# Shaping an antibody against a bacterial cold-shock domain

Target, a bacterial CSD domain-containing protein: MKGKVKWFDSKKGYGFITGEDGNDVFVHFSAIQMDGYKKLEEDQDVEFEVVKGDKGPQASKVRPL

Starting antibody Fv: VH: QVQLVQSGAEVKKPGASVKVSCKASGYTLTNYFIHWVRQAPGQGLEWMGYIFILYDATSYHQNFKDRVTMTRDTSISTAYMELSRLRSDDTAVYYCARTEIQTTASSRMDIWGQGTTVTVSS VL: DIVMSQSPSSLSASVGDRVTITCKSSQSLYLSVAGKNYLAWYQQKPGKSPKLLIYWADKLESGVPDRFSGSGSGTDFTLTISSLQPEDFATYYCQQSYKSVTFGQGTKLEIK

Predicted structure:
């Protein structure tokens, strides 16, 4: 699904993406598909999937659009 | 029958800290944001920040970033807000409120605690 | 912060009146990927915690009477009470959640 980064804390390595359904989804830096240092910027357009993580729902296969 | 039950009123001196608890009743405190919102006497609502319980993920308003800590203990379905270096203008009612993730709009605060009065006076 | 300005700051009305409260944001609350405005309305009575009325600008929260309605998009939003009831005398707040969270300053609705 498509989404927009609500916020991402590059020091803590996590943040939230708002998806097409209007809900926020937790994102850990390890889910980001990019070369180099994995981070996201506020308001960045992304494509992602929602999966069940170890504790519950989270973003997966996050890539910049 | 879902509730947020907060700890009792507190009286503090300037320079002290206060820790307010917020216990979920009737459901497990997991896939939720817990927001903290305060209201000074005769004033409006002021958002302080939130914690996403499941991943212990926090976001603080800039005005409180240096003095607030939001934590949780999932084993007892309880969230906490600690405000340090108290001053008289921190006198307010402190509310916790929840937002359920993945079923409704972001920051839709549908359930609120009853509030905790914190008085800071010399 | 996104600044939320409510108008009027207070008003007096009679039971049965149609009441309109406005809320203006310093930037758009519309998120195009979701097709939604991140604006909510709350009611607060003296000594009580706030109660959610409206979310996504125009969605009525379950259990809230249908005399309450929300409208608007982008930066300009309206809460309407179609026929004021005695229990509706309260303070009303708008709240944005597009970027962080900000409340409006409140609108106090009093008995005329």
């Amino acid at each position: 699904m498509k989404g927009k980064v609500k916020w991402f804390d590059s020091k803590k390595g996590y943040g939230f993406i708002t998806g097409e359904d209007g809900n926020d989804v937790f994102v850990h830096f390890s889910a980001i598909q990019m070369d180099g240092y994995k981070k996201l910027e506020e308001d960045q357009d992304v494509e992602f999937e929602v999966v069940k993580g170890d504790k519950g729902p989270q973003a997966s296969k996050v890539r910049p659009l | 029958q879902v509730q947020l039950v907060q700890s009792g009123a507190e009286v503090k001196k300037p320079g002290a800290s206060v820790k307010v608890s917020c216990k979920a009743s009737g459901y497990t405190l997991t896939n939720y944001f817990i927001h903290w919102v305060r209201q000074a006497p005769g004033q409006g609502l002021e958002w302080m920040g939130y914690i996403f319980i499941l991943y212990d993920a926090t976001s603080y308003h800039q005005n409180f970033k240096d003095r607030v800590t939001m934590t949780r203990d999932t084993s007892i379905s309880t969230a906490y807000m600690e405000l340090s270096r108290l001053r008289s203008d921190d006198t307010a009612v402190y509310y916790c409120a929840r937002t359920e993730i993945q079923t409704t709009a972001s920051s839709r605060m549908d359930i609120w605690g009853q509030g905790t009065t914190v008085t800071v006076s010399s | 912060d996104i600044v939320m300005s409510q108008s009027p700051s207070s008003l007096s009305a009679s039971v049965g009146d149609r009441v309109t409260i406005t809320c203006k944001s310093s930037q758009s609350l519309y998120l195009s990927v979701a097709g939604k405005n991140y604006l909510a309305w709350y009611q607060q009575k003296p000594g009580k915690s706030p109660k959610l009325l409206i979310y996504w600008a125009d969605k009525l929260e379950s259990g809230v009477p249908d005399r309450f309605s929300g409208s608007g998009s982008g930066t300009d939003f309206t809460l309407t009470i179609s026929s004021l009831q005695p229990e509706d005398f309260a303070t009303y707040y708008c709240q944005q959640s597009y970027k962080s969270v900000t409340f409006g300053q409140g609108t106090k609705l009093e008995i005329k």

The site is mostly a face of strands. Target W7, Y14, F16 and F26 form an aromatic patch, bordered by lysines such as K6, K12 and K55 and by the polar stretch G22, N23 and D24.

All structures and outcomes here are computed predictions, and none has been measured. Antibody residues are marked VH or VL, with sequential numbering along each chain. Each mutant is built on and compared with the baseline, the best design so far, and its mutations are kept only if it becomes the new baseline.

## VH F33A + VH T58E

VH F33 in CDR-H1 rests against target F16 and D24, while VH T58 in CDR-H2 hydrogen-bonds to target K12. What happens with alanine and glutamate in their places?

Predicted binding is weaker. The glutamate forms a salt bridge with target K12, but the alanine makes no lasting contact. The lost ring may outweigh the new charge pair, though the effects cannot be separated.

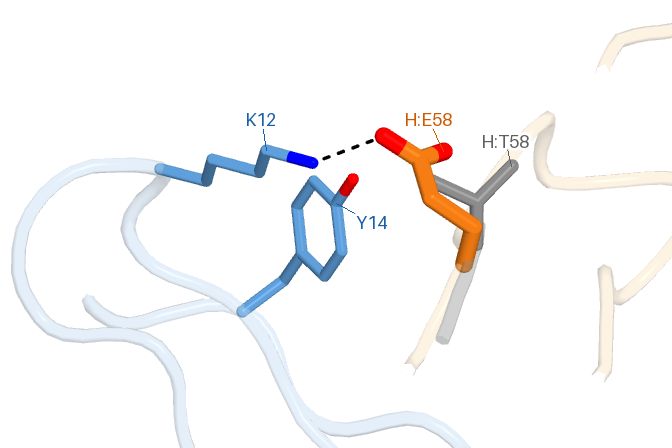
VH T58E near target K12 and Y14, with the old side chain gray, the new one orange and target residues blue. Dashes in these pictures mark polar contacts in a single prediction; only those that persist from model to model count as bonds in the text.

## VH L54I + VH Y55M

In CDR-H2, VH L54 touches target K55 and G56, and VH Y55 touches target F26, K55 and Q58 while hydrogen-bonding to the G56 backbone. How do isoleucine and methionine compare?

The pair is predicted to be advantageous and becomes the baseline. Both residues meet target K55 and the methionine retains F26, while their G56 and Q58 contacts disappear. Framework VH R72 also no longer lies near target K55, which may ease repulsion between positive charges.

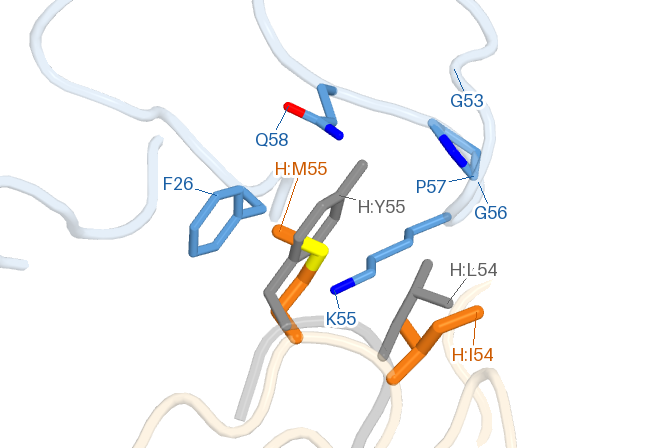
VH L54I + VH Y55M with target F26, K55, G56 and Q58.

## VH I101P

In this baseline, VH I101 in CDR-H3 only grazes target N23 and D24. Does proline, which restricts the backbone, make a difference?

It is predicted to be tolerated, scoring about level, and is not kept. Proline grazes the same residues, suggesting that little depends on this side chain here.

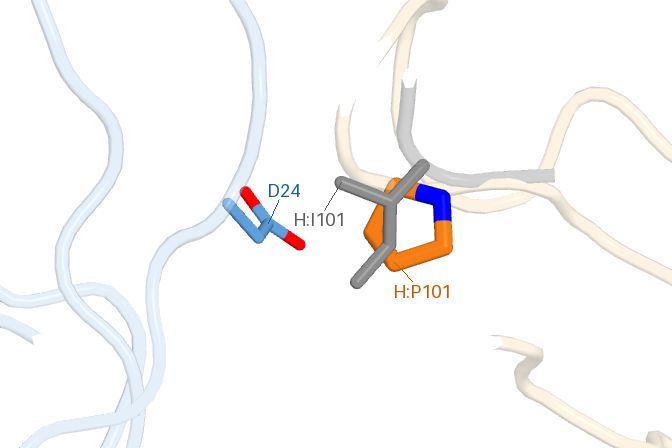
VH I101P beside target D24.

## VH F33A + VH A105S

VH F33 lies against target F16, and the backbone of VH A105 in CDR-H3 hydrogen-bonds to target N23. What follows from removing the ring and adding a hydroxyl?

The mutant scores below the baseline. VH A33 loses hold of the target, and the serine merely brushes target G22, N23 and D24, without the backbone bond. Either loss could be responsible.

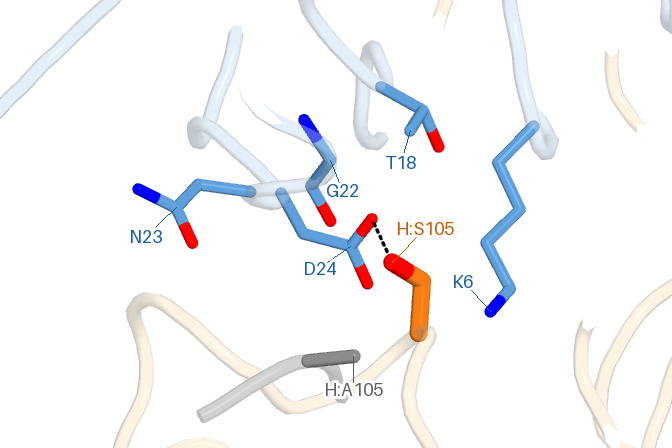
VH A105S near target G22, N23 and D24, with the old binder laid onto the new pose.

## VH T104S + VL Y38F

VH T104 in CDR-H3 hardly reaches target N23, while VL Y38 in CDR-L1 contacts target G22 and hydrogen-bonds to its backbone. What if one sheds a methyl and the other a hydroxyl?

Predicted binding is stronger, and both mutations join the baseline. The serine bonds through its backbone to target N23 and also bonds to the D24 backbone. The phenylalanine covers target T18 as well as G22. A closer fit of either loop could explain the gain.

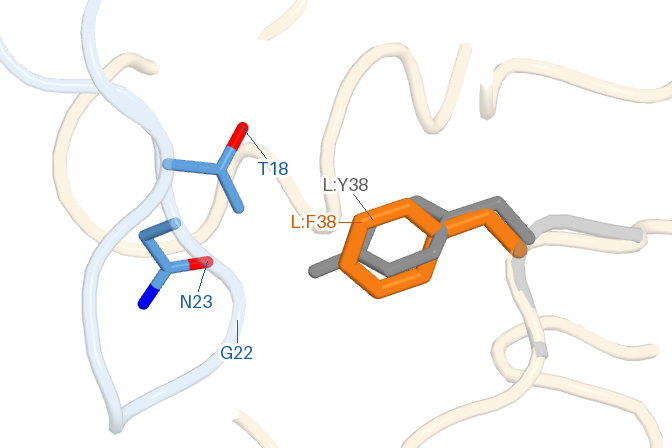
VL Y38F with target T18, G22 and N23.

## VH S106N + VL F38V

VH S106 in CDR-H3 hydrogen-bonds to target K6, and VL F38 sits on target T18 and G22. How does enlarging the first and shrinking the second play out?

This is predicted to be severely damaging. Asparagine only skims target K6 and D24, and valine has no stable contact. Valine is probably too short to replace the ring, although the lost hydrogen bond may matter too.

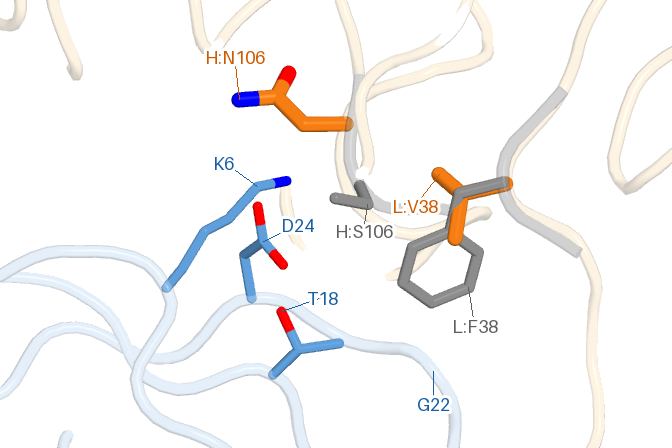
VH S106N + VL F38V with target K6, T18, G22 and D24.

## VH S107Q

VH S107 in CDR-H3 has no consistent partner on the target. What does the longer reach of glutamine do?

Predicted binding is essentially unchanged, so serine stays. Glutamine gains a hydrogen bond to target D24, but such a bond may only repay the cost of displacing water and ordering a flexible side chain.

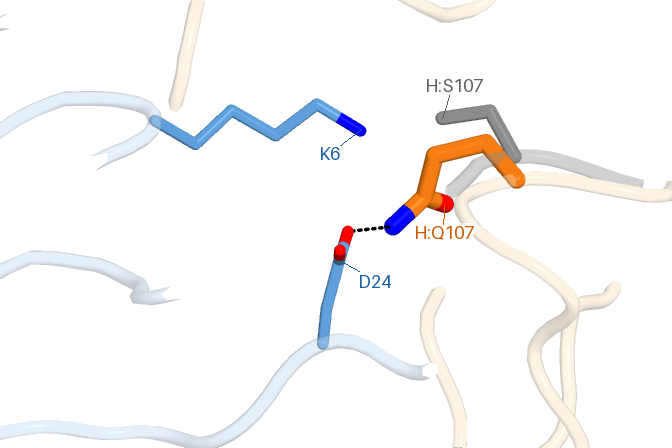
VH S107Q near target K6 and D24.

## VH S106T

VH S106 hydrogen-bonds to target K6. How does threonine fare, keeping the hydroxyl and adding a methyl?

It scores below the baseline, despite bonding to both target K6 and D24. The contacts do not explain this; perhaps branching suits the loop poorly.

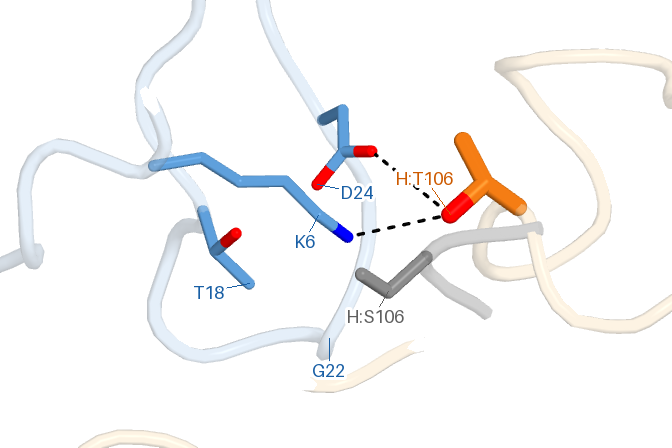
VH S106T with target K6, T18, G22 and D24.

## VH A105L

VH A105 meets target N23 through a backbone hydrogen bond. What comes of a larger hydrophobic side chain?

Predicted binding is far weaker. Leucine makes only glancing contact with target D24, and both it and VH S104 lack the former backbone bonds to target N23. The bulk probably displaces the loop.

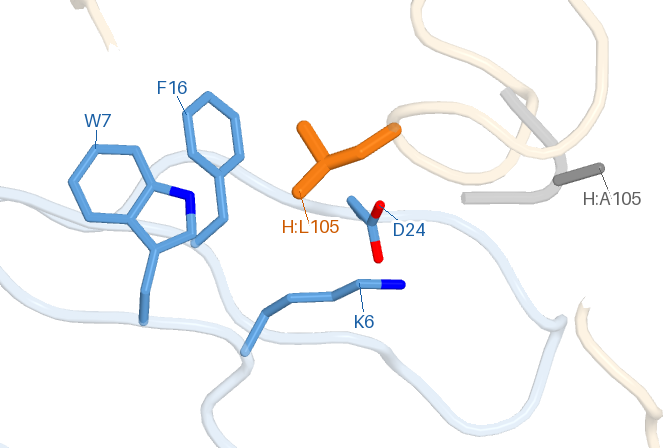
VH A105L near target K6, W7, F16 and D24, with the old binder laid onto the new pose.

## VH I54L

VH I54 leans on target K55. Does it matter if the original leucine returns?

The reversal is predicted to be damaging. Leucine still touches target K55, so the difference may lie in shape: isoleucine branches nearer the backbone, at the beta carbon.

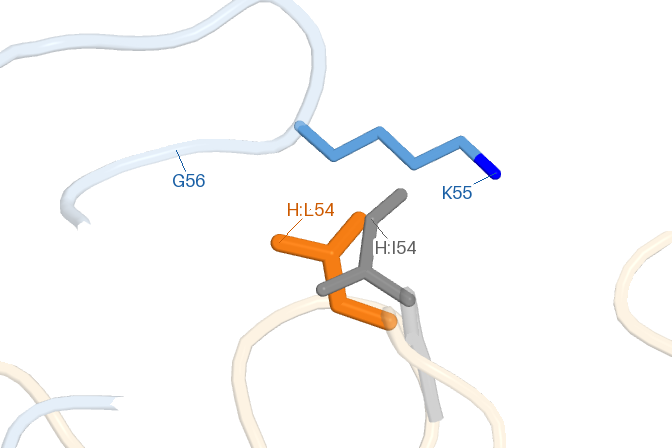
VH I54L beside target K55 and G56.

## VH I54Y

What if tyrosine instead takes the place of VH I54 against target K55?

This mutant scores below the baseline. Tyrosine contacts target D54 and K55 and bonds to the D54 backbone, but VH A57 loses target F26 and VH T58 loses its bond to target Y14. Accommodating the ring seems to disturb the rest of CDR-H2.

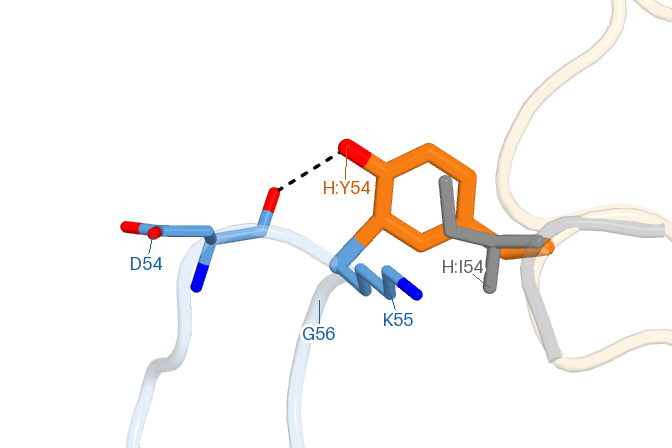
VH I54Y with target D54, K55 and G56.

## VH T58E + VH A105S

VH T58 hydrogen-bonds to target K12 and, through its backbone, to Y14, while the VH A105 backbone bonds to target N23. How do glutamate and serine behave with VH F33 intact?

Predicted binding is weaker. Serine preserves the bond to target N23, while glutamate forms a salt bridge with target K12 but gives up Y14. That trade may be unfavorable, though neither mutation is tested alone.

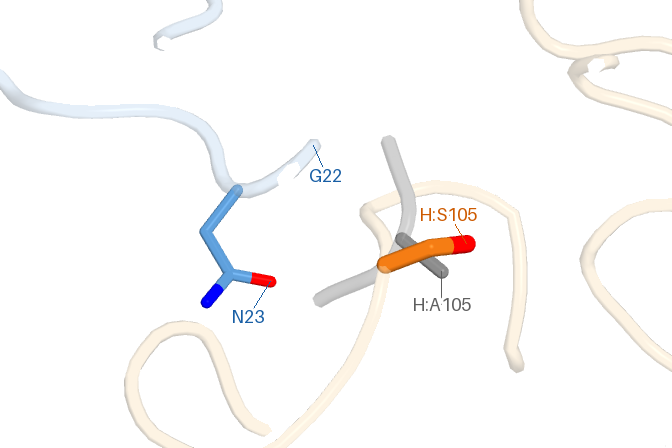
VH A105S beside target G22 and N23.

## VH T103H + VH S104T

VH T103 in CDR-H3 lightly touches target N23, and VH S104 bonds to target N23 and the D24 backbone. What happens with histidine at the first position and threonine restored at the second?

The pair is predicted to be damaging. Histidine remains peripheral, threonine lacks the bond to target D24, and VH Q102 loses its backbone bond to target N23. This fits a preference for serine at VH 104 without proving it.

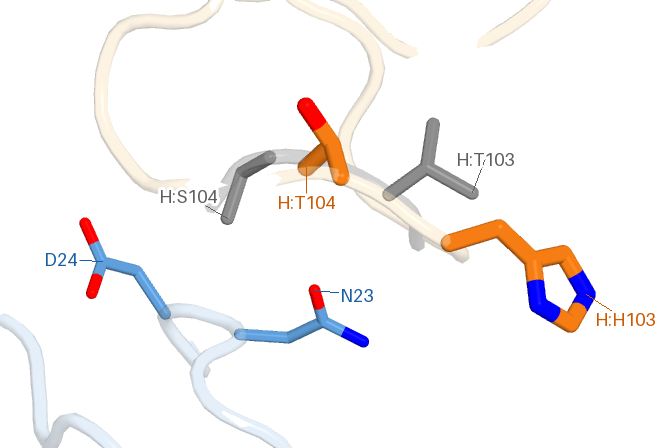
VH T103H + VH S104T with target N23 and D24.

## VH F52Y

VH F52 in CDR-H2 nestles against target F16 and F26. What does a hydroxyl on this ring do?

The mutant scores above the baseline and replaces it. Tyrosine keeps the same aromatic partners, while VH I101 gains contact with target P57 and VH S106 forms a backbone-to-backbone bond with target G22. The benefit may be indirect, through better seating of CDR-H3.

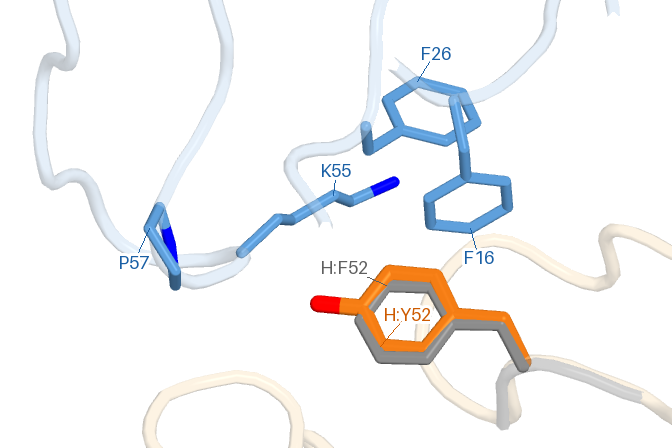
VH F52Y with target F16, F26, K55 and P57.

## VH I54T + VH D56N

VH I54 contacts target K55, and nearby VH D56 just brushes target Y14. What if the first turns polar and the second loses its charge?

The pair is predicted to be tolerated, with no clear gain, and is not adopted. Both positions keep their contacts. Threonine shares isoleucine's beta branch, which might explain why it is accepted in this pair when leucine and tyrosine cost something.

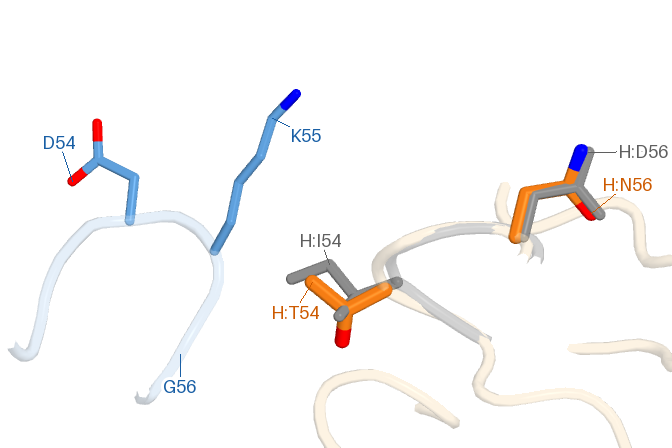
VH I54T + VH D56N with target D54, K55 and G56.

## VH F33Y

VH F33 presses against target F16. How does this ring respond to a hydroxyl?

Predicted binding is weaker. The contact with target F16 survives, but VH I101 leaves target D24 and VH S106 loses its backbone bond to target G22. Although other contacts appear, the hydroxyl may nudge CDR-H3 into a poorer position.

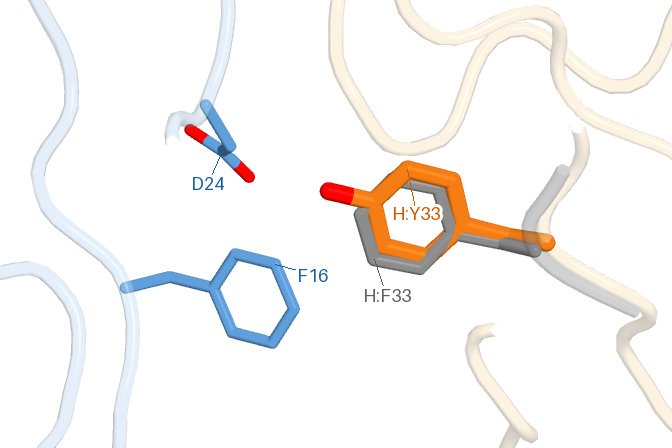
VH F33Y beside target F16 and D24.

## VH Y50F + VH S104F

VH Y50 in CDR-H2 both touches and hydrogen-bonds to target W7, while VH S104 bonds to target N23 and D24. What does phenylalanine at both positions bring?

The mutant scores far below the baseline. VH F50 touches target W7 and F16 without the hydrogen bond, VH F104 loses target D24, and VH A105 loses its bond to target N23. Missing hydroxyls, added bulk or both could be the cause.

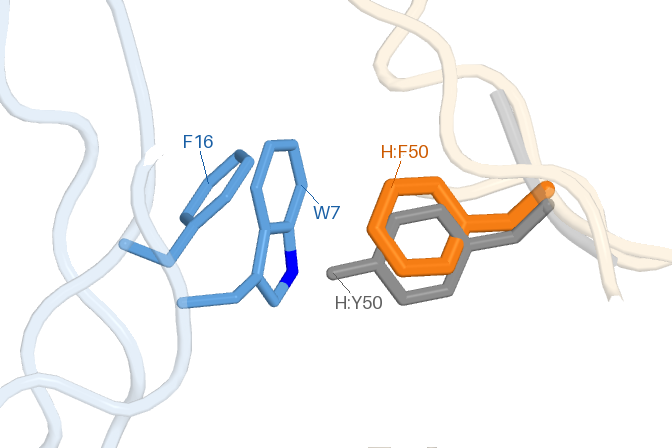
VH Y50F with target W7 and F16.

## VH A57D + VH T103N

VH A57 in CDR-H2 tucks against target Y14 and F26, and VH T103 skims target N23. How do aspartate and asparagine fare?

They are predicted to be strongly damaging. Asparagine stays marginal. Aspartate gains a salt bridge with target K12, a bond to Y14 and contact with W7, but leaves F26. VH Y50 also stops resting on target W7, and VH T58 loses target K12. A charge probably fits poorly against the aromatic patch, though it is not tested alone.

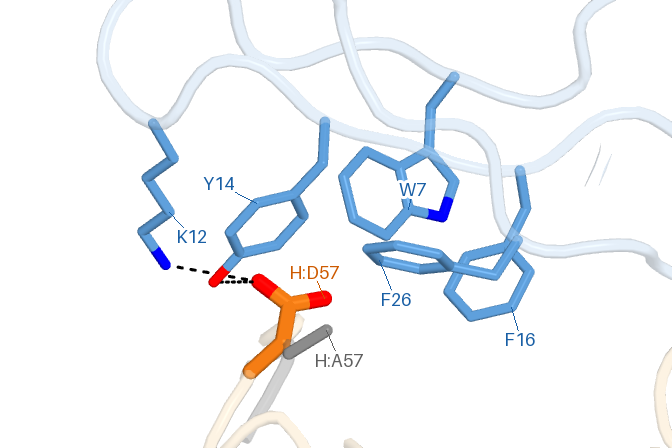
VH A57D among target W7, K12, Y14, F16 and F26.

## The final design and what the target wants

The best design carries VH F52Y + VH L54I + VH Y55M + VH T104S + VL Y38F. Its predicted binding is far stronger than the starting antibody's, and its interface is modelled with confidence.

Final sequence: VH: QVQLVQSGAEVKKPGASVKVSCKASGYTLTNYFIHWVRQAPGQGLEWMGYIYIIMDATSYHQNFKDRVTMTRDTSISTAYMELSRLRSDDTAVYYCARTEIQTSASSRMDIWGQGTTVTVSS VL: DIVMSQSPSSLSASVGDRVTITCKSSQSLYLSVAGKNFLAWYQQKPGKSPKLLIYWADKLESGVPDRFSGSGSGTDFTLTISSLQPEDFATYYCQQSYKSVTFGQGTKLEIK

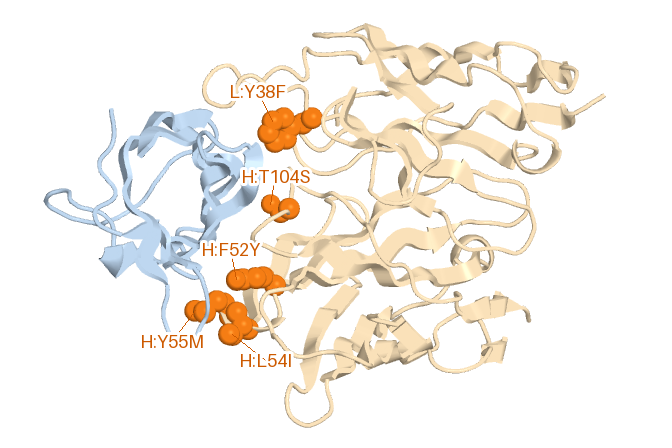
The whole final complex, with the target pale blue, the binder pale orange and side chains that differ from the start as orange spheres.

Over the target's aromatic patch, the predictions favor phenylalanine at VH 33 and tyrosine at VH 52, with paired mutations also supporting VH Y50, VH M55 and the small VH A57. Beside target K55, they favor a beta-branched residue such as isoleucine at VH 54.

Along target G22 to D24 and K6, they favor small residues at VH 104 to 106 (serine, alanine, serine), which appear to let the backbone approach and hydrogen-bond. Phenylalanine suits VL 38, again on paired evidence. VL L31, VL V33 and the salt bridge from VL K99 to target E42 extend the interface but are untested.

The predictions argue against bulk at VH 104 to 106 and, less directly, against removing the rings at VH 33 or VL 38 or placing a negative charge at VH 57. An added hydrogen bond or salt bridge is no reliable gain here, especially when it comes at the expense of existing packing or backbone bonds.